# A nanobody against an Aquirufa RelE/ParE family toxin

The binder covered a patch of strands and helices on a type II toxin-antitoxin system RelE/ParE family toxin from Aquirufa. The patch combined exposed backbone, aromatic and aliphatic side chains, and scattered charges.

Target sequence: MKHRQLVFHGEYFKNYFDRQKPKIRDKIIWTMKIIQEQEQIPIDFFKHITGEKGLYEIRTEYSGTICRIFCFFDRDNSIVLINGFTKKTQKTPRVEIERALKIKNAYEYDK

Starting nanobody (VHH): EVQLVESGGGVVQPGGSLRLSCVASRIILGIKSMAWYRQTPGNQRDWLATIPYGDVLLYADSVKGRFTVSRDNAKNTVYLQMNSLRPEDTALYYCRDDENGYWGQGTLVTVSS

Numbering is sequential along each chain and follows no antibody scheme. All structures were computed, and every reported effect reflects a prediction of interface quality rather than a measurement.

In the starting model, the binder's Trp47 and Leu58 lay against target Phe8, while its Tyr59 and Asp61 hydrogen-bonded to that residue's backbone. The CDR2 tip rested on the helix bearing target Asp26, Ile29 and Lys33. Each trial was compared with the parent, the best design up to that point.

## 1. Y53N and D55A

Together, the CDR2 mutations Y53N and D55A gave a large predicted loss. Binder Tyr53 had rested against target Asp26, and binder Asp55 had formed a salt bridge with target Lys33. The variant gave up both the ring and the charge and could not be placed reliably, so either mutation might have been responsible.

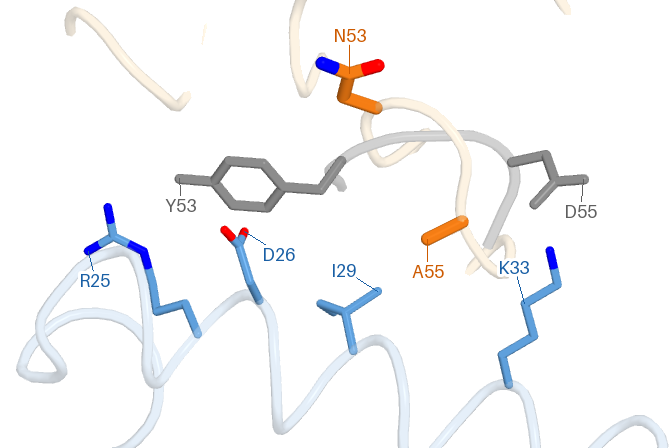
Y53N and D55A overlaid on the parent's pose near target Arg25, Asp26, Ile29 and Lys33, with old side chains gray, new ones orange and target residues blue. Here and below, any dashes link polar atoms that lie close in one sampled model; the text goes by what most predictions agree on, which may be fewer bonds.

## 2. D55W

D55W left the prediction essentially unchanged, and the parent stayed. The tryptophan lay against target Lys33 in place of the salt bridge, while binder Lys32 gained a salt bridge with target Asp26. An acid at binder position 55 therefore seemed dispensable, although the new contacts may have compensated for it.

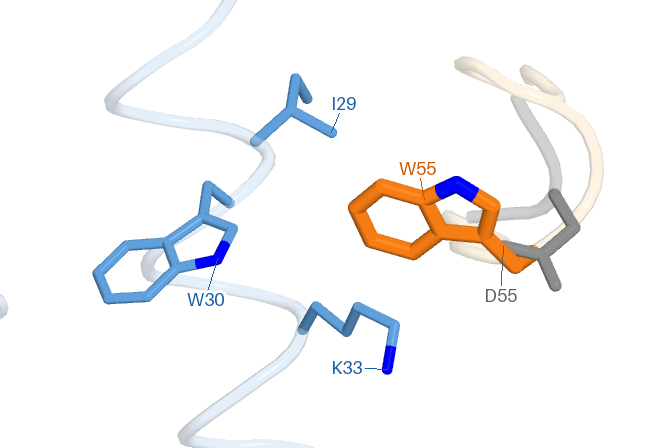
D55W beside target Ile29, Trp30 and Lys33.

## 3. Y53W and V56H

A predicted loss followed from Y53W with V56H, both in CDR2. The parent's Tyr53 had touched target Asp26, and its Val56 had sat against target Ile29 and Lys33. No dependable pose emerged for the variant. Two larger side chains may have crowded the helix, and histidine may have suited the nonpolar contact less well than valine.

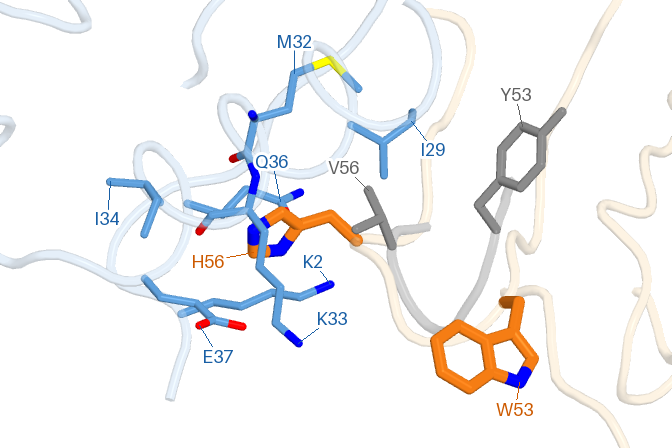
Y53W and V56H overlaid on the parent's pose, with target residues including Ile29, Met32, Lys33 and Gln36.

## 4. L29S and Y53S

Combining L29S in CDR1 with Y53S brought a large predicted loss. Binder Leu29 had made no consistent target contact, whereas binder Tyr53 had leaned on target Asp26. The variant's placement was uncertain. Removal of the ring was the more obvious suspect, but this pair alone could not establish that.

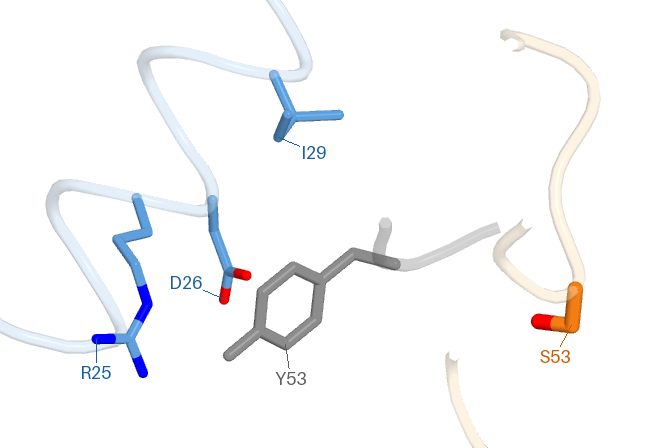
Y53S overlaid on the parent's pose near target Arg25, Asp26 and Ile29.

## 5. Y53F

With Y53F, the prediction held about level, and the mutation was not kept. The phenylalanine only grazed target Ile29 instead of resting on Asp26, and binder Val56 picked up a contact with target Met32. The tyrosine hydroxyl apparently mattered little when the six-membered ring was preserved.

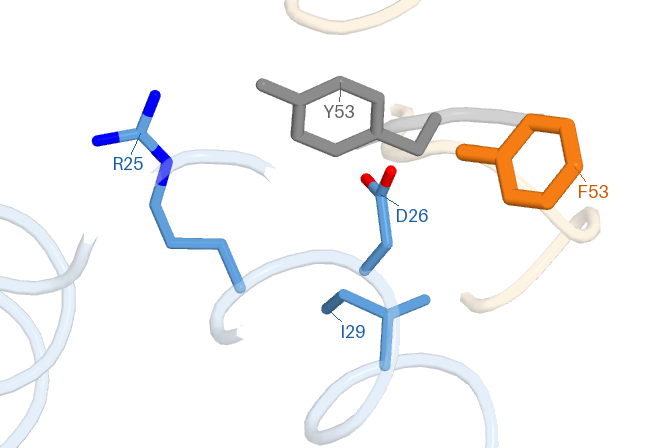
Y53F beside target Arg25, Asp26 and Ile29.

## 6. S33R

S33R in CDR1 produced a predicted gain and was carried forward. The serine had no persistent target contact, but arginine reached target Phe17. Elsewhere, binder Val56 met target Met32 and binder Lys64 met target Gln5. Arginine's long chain and flat guanidinium group suit an aromatic neighbour, which may have outweighed the nearby positive charge of target Arg25.

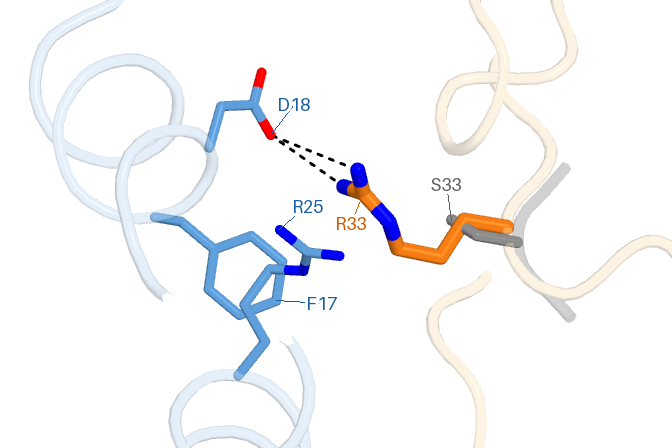
S33R among target Phe17, Asp18 and Arg25.

## 7. D98E

The CDR3 mutation D98E made no appreciable predicted difference and was set aside. Aspartate had not steadily touched the target, and the longer glutamate just brushed target Lys14. The extra reach seemed to add little.

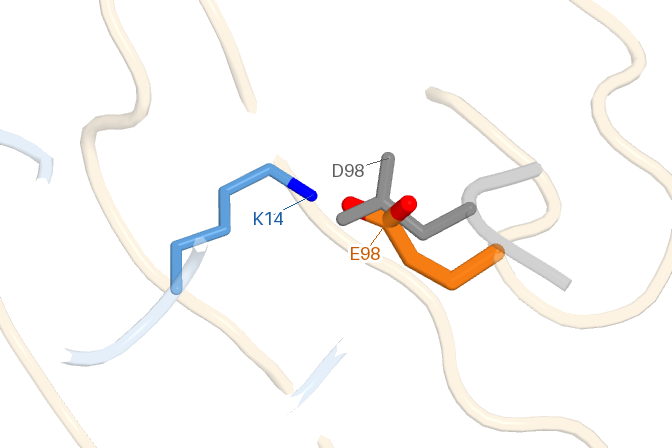
D98E near target Lys14.

## 8. D98N

For D98N, the result was a large predicted loss. Although binder Asp98 lacked a steady target contact, its neutral counterpart left the complex without a reliable pose. Since glutamate had been tolerated, the negative charge probably mattered, perhaps by supporting the loop or attracting target Lys14 from a distance.

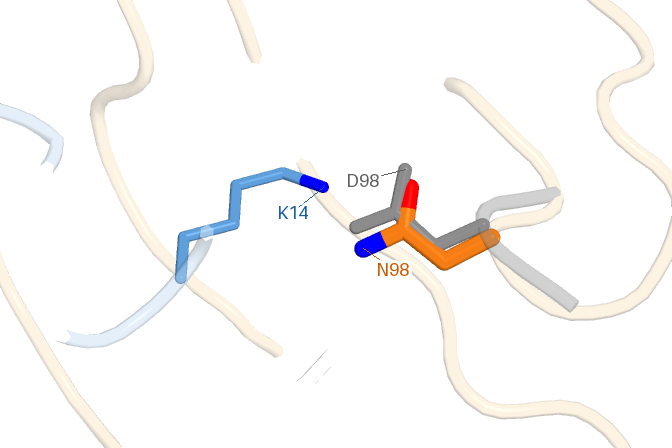
D98N overlaid on the parent's pose near target Lys14.

## 9. L57G

L57G in CDR2 led to a large predicted loss. The leucine had only skimmed target Leu6 and Gln36, yet the glycine variant could not be docked with confidence. Such light contacts hardly explained the result. Glycine's flexibility may have loosened the segment that presents binder Leu58 and Tyr59 to the target.

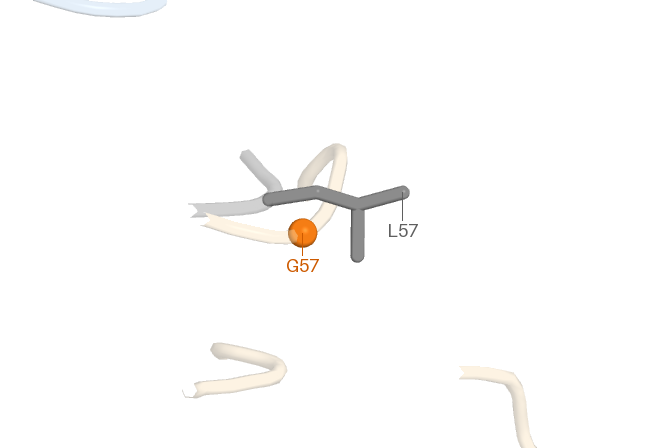
L57G overlaid on the parent's pose, with no target residue close enough to draw.

## 10. L58A

A large predicted loss came with L58A. Binder Leu58, in CDR2, had nestled among target Leu6, Phe8, Phe13, Met32 and Leu81, and the variant had no trustworthy pose. Alanine was probably too short to fill this hydrophobic pocket, which suggested that the leucine served as an anchor.

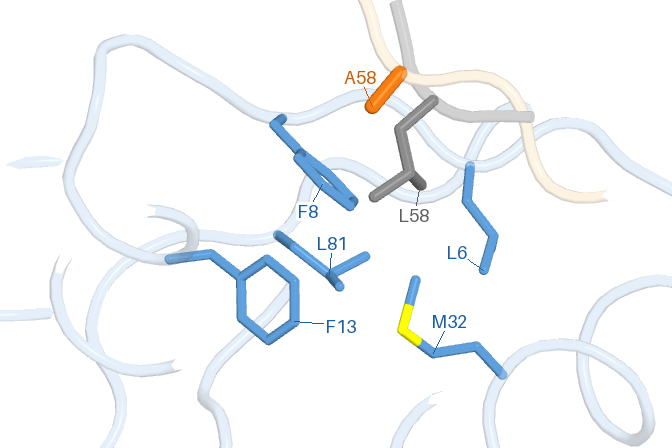
L58A among target Leu6, Phe8, Phe13, Met32 and Leu81.

## 11. R96D

Reversing a CDR3 charge with R96D caused a large predicted loss. Binder Arg96 had been close to target Lys14, so on charge alone an acid might have seemed the better partner. Instead, the model found no convincing placement. The target contacts did not explain this, and the arginine may have been needed to organize the binder's own loop.

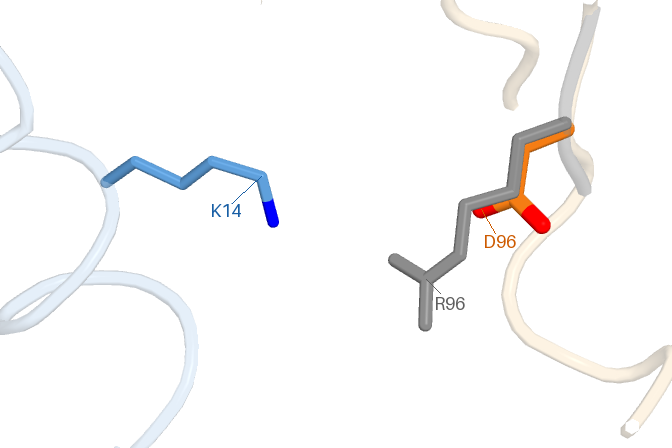
R96D overlaid on the parent's pose near target Lys14.

## 12. L29S

On its own, L29S yielded a predicted gain and joined S33R in the parent. Neither leucine nor serine at this CDR1 position touched the target consistently, so any benefit was presumably indirect, perhaps through loop shape. The result also pointed to Y53S as the cause of the loss in trial 4, although that trial had a different parent.

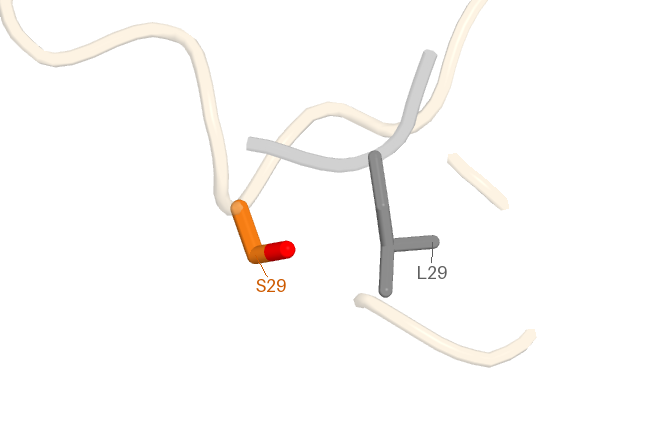
L29S with the old binder overlaid on the new pose and no target residue close enough to draw.

## 13. R33I and Y53H

Pairing R33I with Y53H resulted in a large predicted loss. In this parent, binder Arg33 lay on target Phe17 and formed a salt bridge with target Asp18, while binder Tyr53 lightly touched target Arg25 and Ile29. The variant's pose was unresolved. Isoleucine lacks arginine's reach and charge, and histidine is smaller and more polar than tyrosine, so either could have contributed.

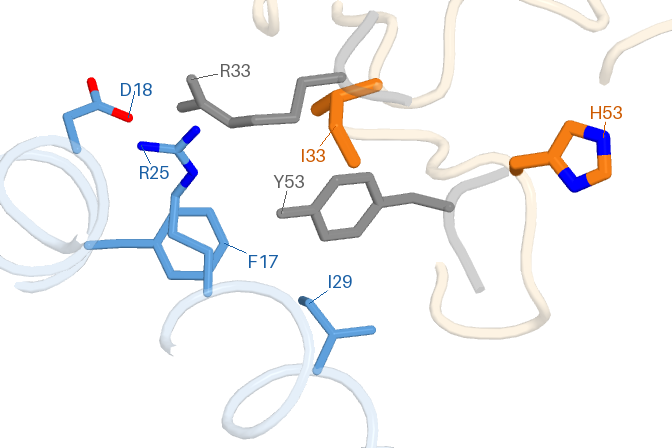
R33I and Y53H overlaid on the parent's pose near target Phe17, Asp18, Arg25 and Ile29.

## 14. M34L and P52A

M34L in CDR1 and P52A in CDR2 together gave a predicted gain, and both were kept. Binder position 34 had no regular target contact before or after. Binder Pro52 had none in this parent either, but alanine settled against target Ile29, as did binder Arg33. Binder Gly54 gained a backbone hydrogen bond to target Lys33, and binder Leu57 came to rest on target Lys2.

In exchange, binder Arg33 lost its salt bridge with target Asp18, and binder Ala60 and Asp61 lost side contacts with target Phe8 and Tyr107, respectively. The loops may have fitted the helix more closely, but neither mutation could be credited alone.

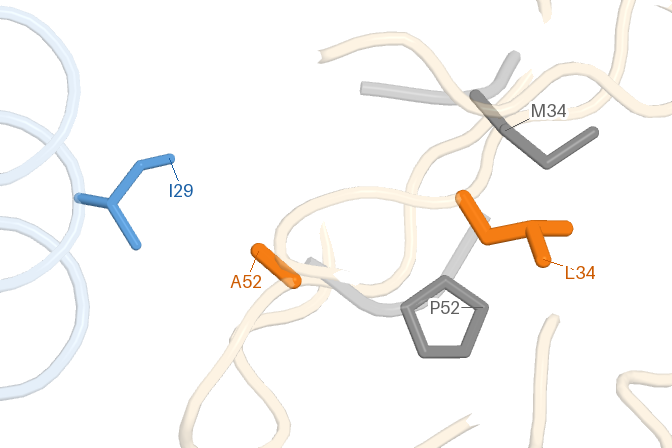
P52A and M34L with target Ile29.

## 15. D55E and L57S

The outcome of D55E with L57S was a predicted loss. Binder position 55 kept its backbone hydrogen bond to target Lys2, and position 57 kept its own to target Gln36. Serine hydrogen-bonded to target Lys2 where leucine had lain against it. That polar contact may have been a poor substitute for leucine's bulk, though a cost from D55E was not excluded.

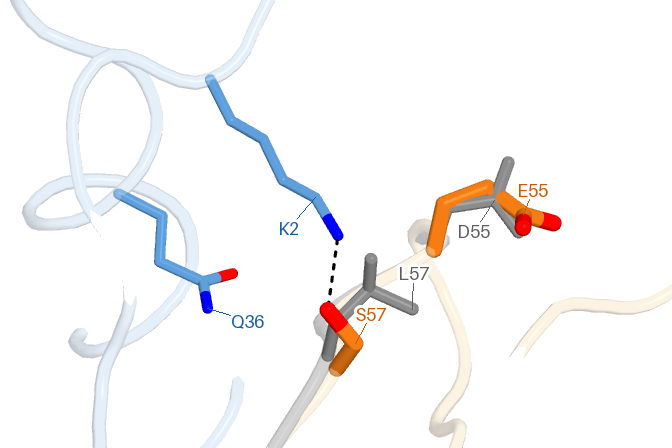
L57S and D55E near target Lys2 and Gln36.

## 16. R33K and L57R

R33K plus L57R incurred a large predicted loss. Binder Lys33 still touched target Phe17 and remained near target Arg25, but it lacked arginine's contact with target Ile29. Binder Arg57 kept the backbone bond to target Gln36 while bringing positive charge close to target Lys2. Binder Tyr59 lost its backbone pairing with target Leu6, although binder Asp61 gained a hydrogen bond to the backbone of target Gly10. Repulsion and reduced packing were both plausible causes.

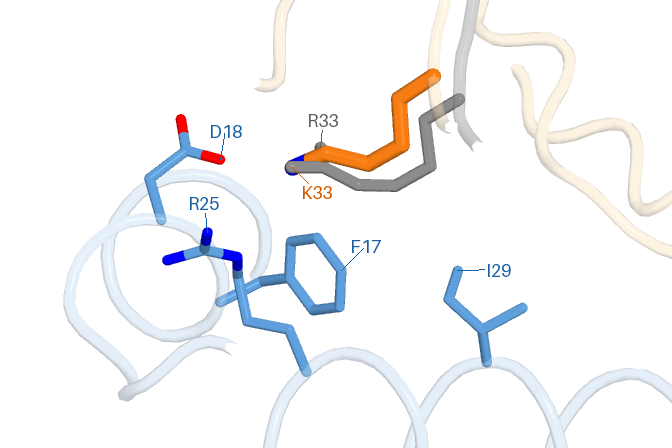
R33K among target Phe17, Asp18, Arg25 and Ile29.

## 17. R33K and Y59F

With R33K and Y59F, the predicted loss was large. Binder Lys33 stayed near target Arg25 but touched neither Phe17 nor Ile29. Binder Phe59 retained backbone pairing with target Phe8, yet lacked the tyrosine's pairing with target Leu6 and its contact with target Gln5. Binder Leu58 also came away from target Leu6. The shared R33K was a suspect in both this trial and trial 16, but it was never tested alone.

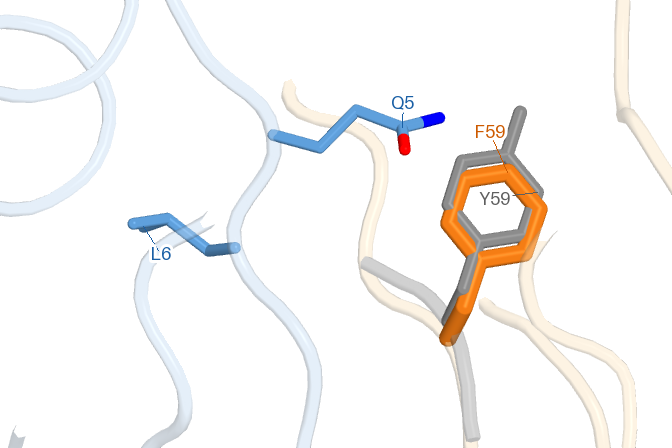
Y59F beside target Gln5 and Leu6.

## The best design and what the target favored

The best design came from trial 14 and carried L29S, S33R, M34L and P52A. It showed a large predicted gain over the start and had a confidently modelled interface.

Final sequence: EVQLVESGGGVVQPGGSLRLSCVASRIISGIKRLAWYRQTPGNQRDWLATIAYGDVLLYADSVKGRFTVSRDNAKNTVYLQMNSLRPEDTALYYCRDDENGYWGQGTLVTVSS

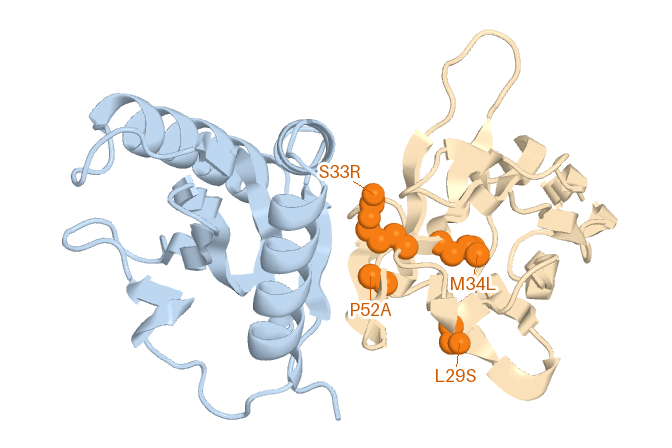
The final complex, with the target pale blue, the binder pale orange and side chains that differ from the start shown as orange spheres.

The predictions favored a hydrophobic anchor beside paired backbones. Binder Leu58 sat against target Leu6, Phe8 and Met32, with binder Trp47 also covering Phe8. Binder Tyr59 paired with the backbone of target Leu6 and Phe8, and binder Asp61 with that of Phe8. Salt bridges flanked this core, linking binder Lys64 to target Asp74 and Asp76, binder Lys32 to target Asp26, and binder Glu99 to target Arg25. Of these positions, only 58 was mutated alone.

Along the helices, the models favored arginine at binder position 33, reaching target Phe17 and Ile29, with compact nonpolar residues at binder positions 52 and 56 against Ile29. Elsewhere in the binder, they favored tyrosine or phenylalanine at 53, leucine at 57, arginine at 96, an acid at 98 and serine over leucine at 29. Position 55 tolerated tryptophan.

The clearest changes to avoid were shrinking binder Leu58, putting glycine at 57, reversing the charge at 96 and neutralizing 98. Replacing binder Arg33, or moving beyond tyrosine and phenylalanine at 53, also went with predicted losses, though only in paired mutations.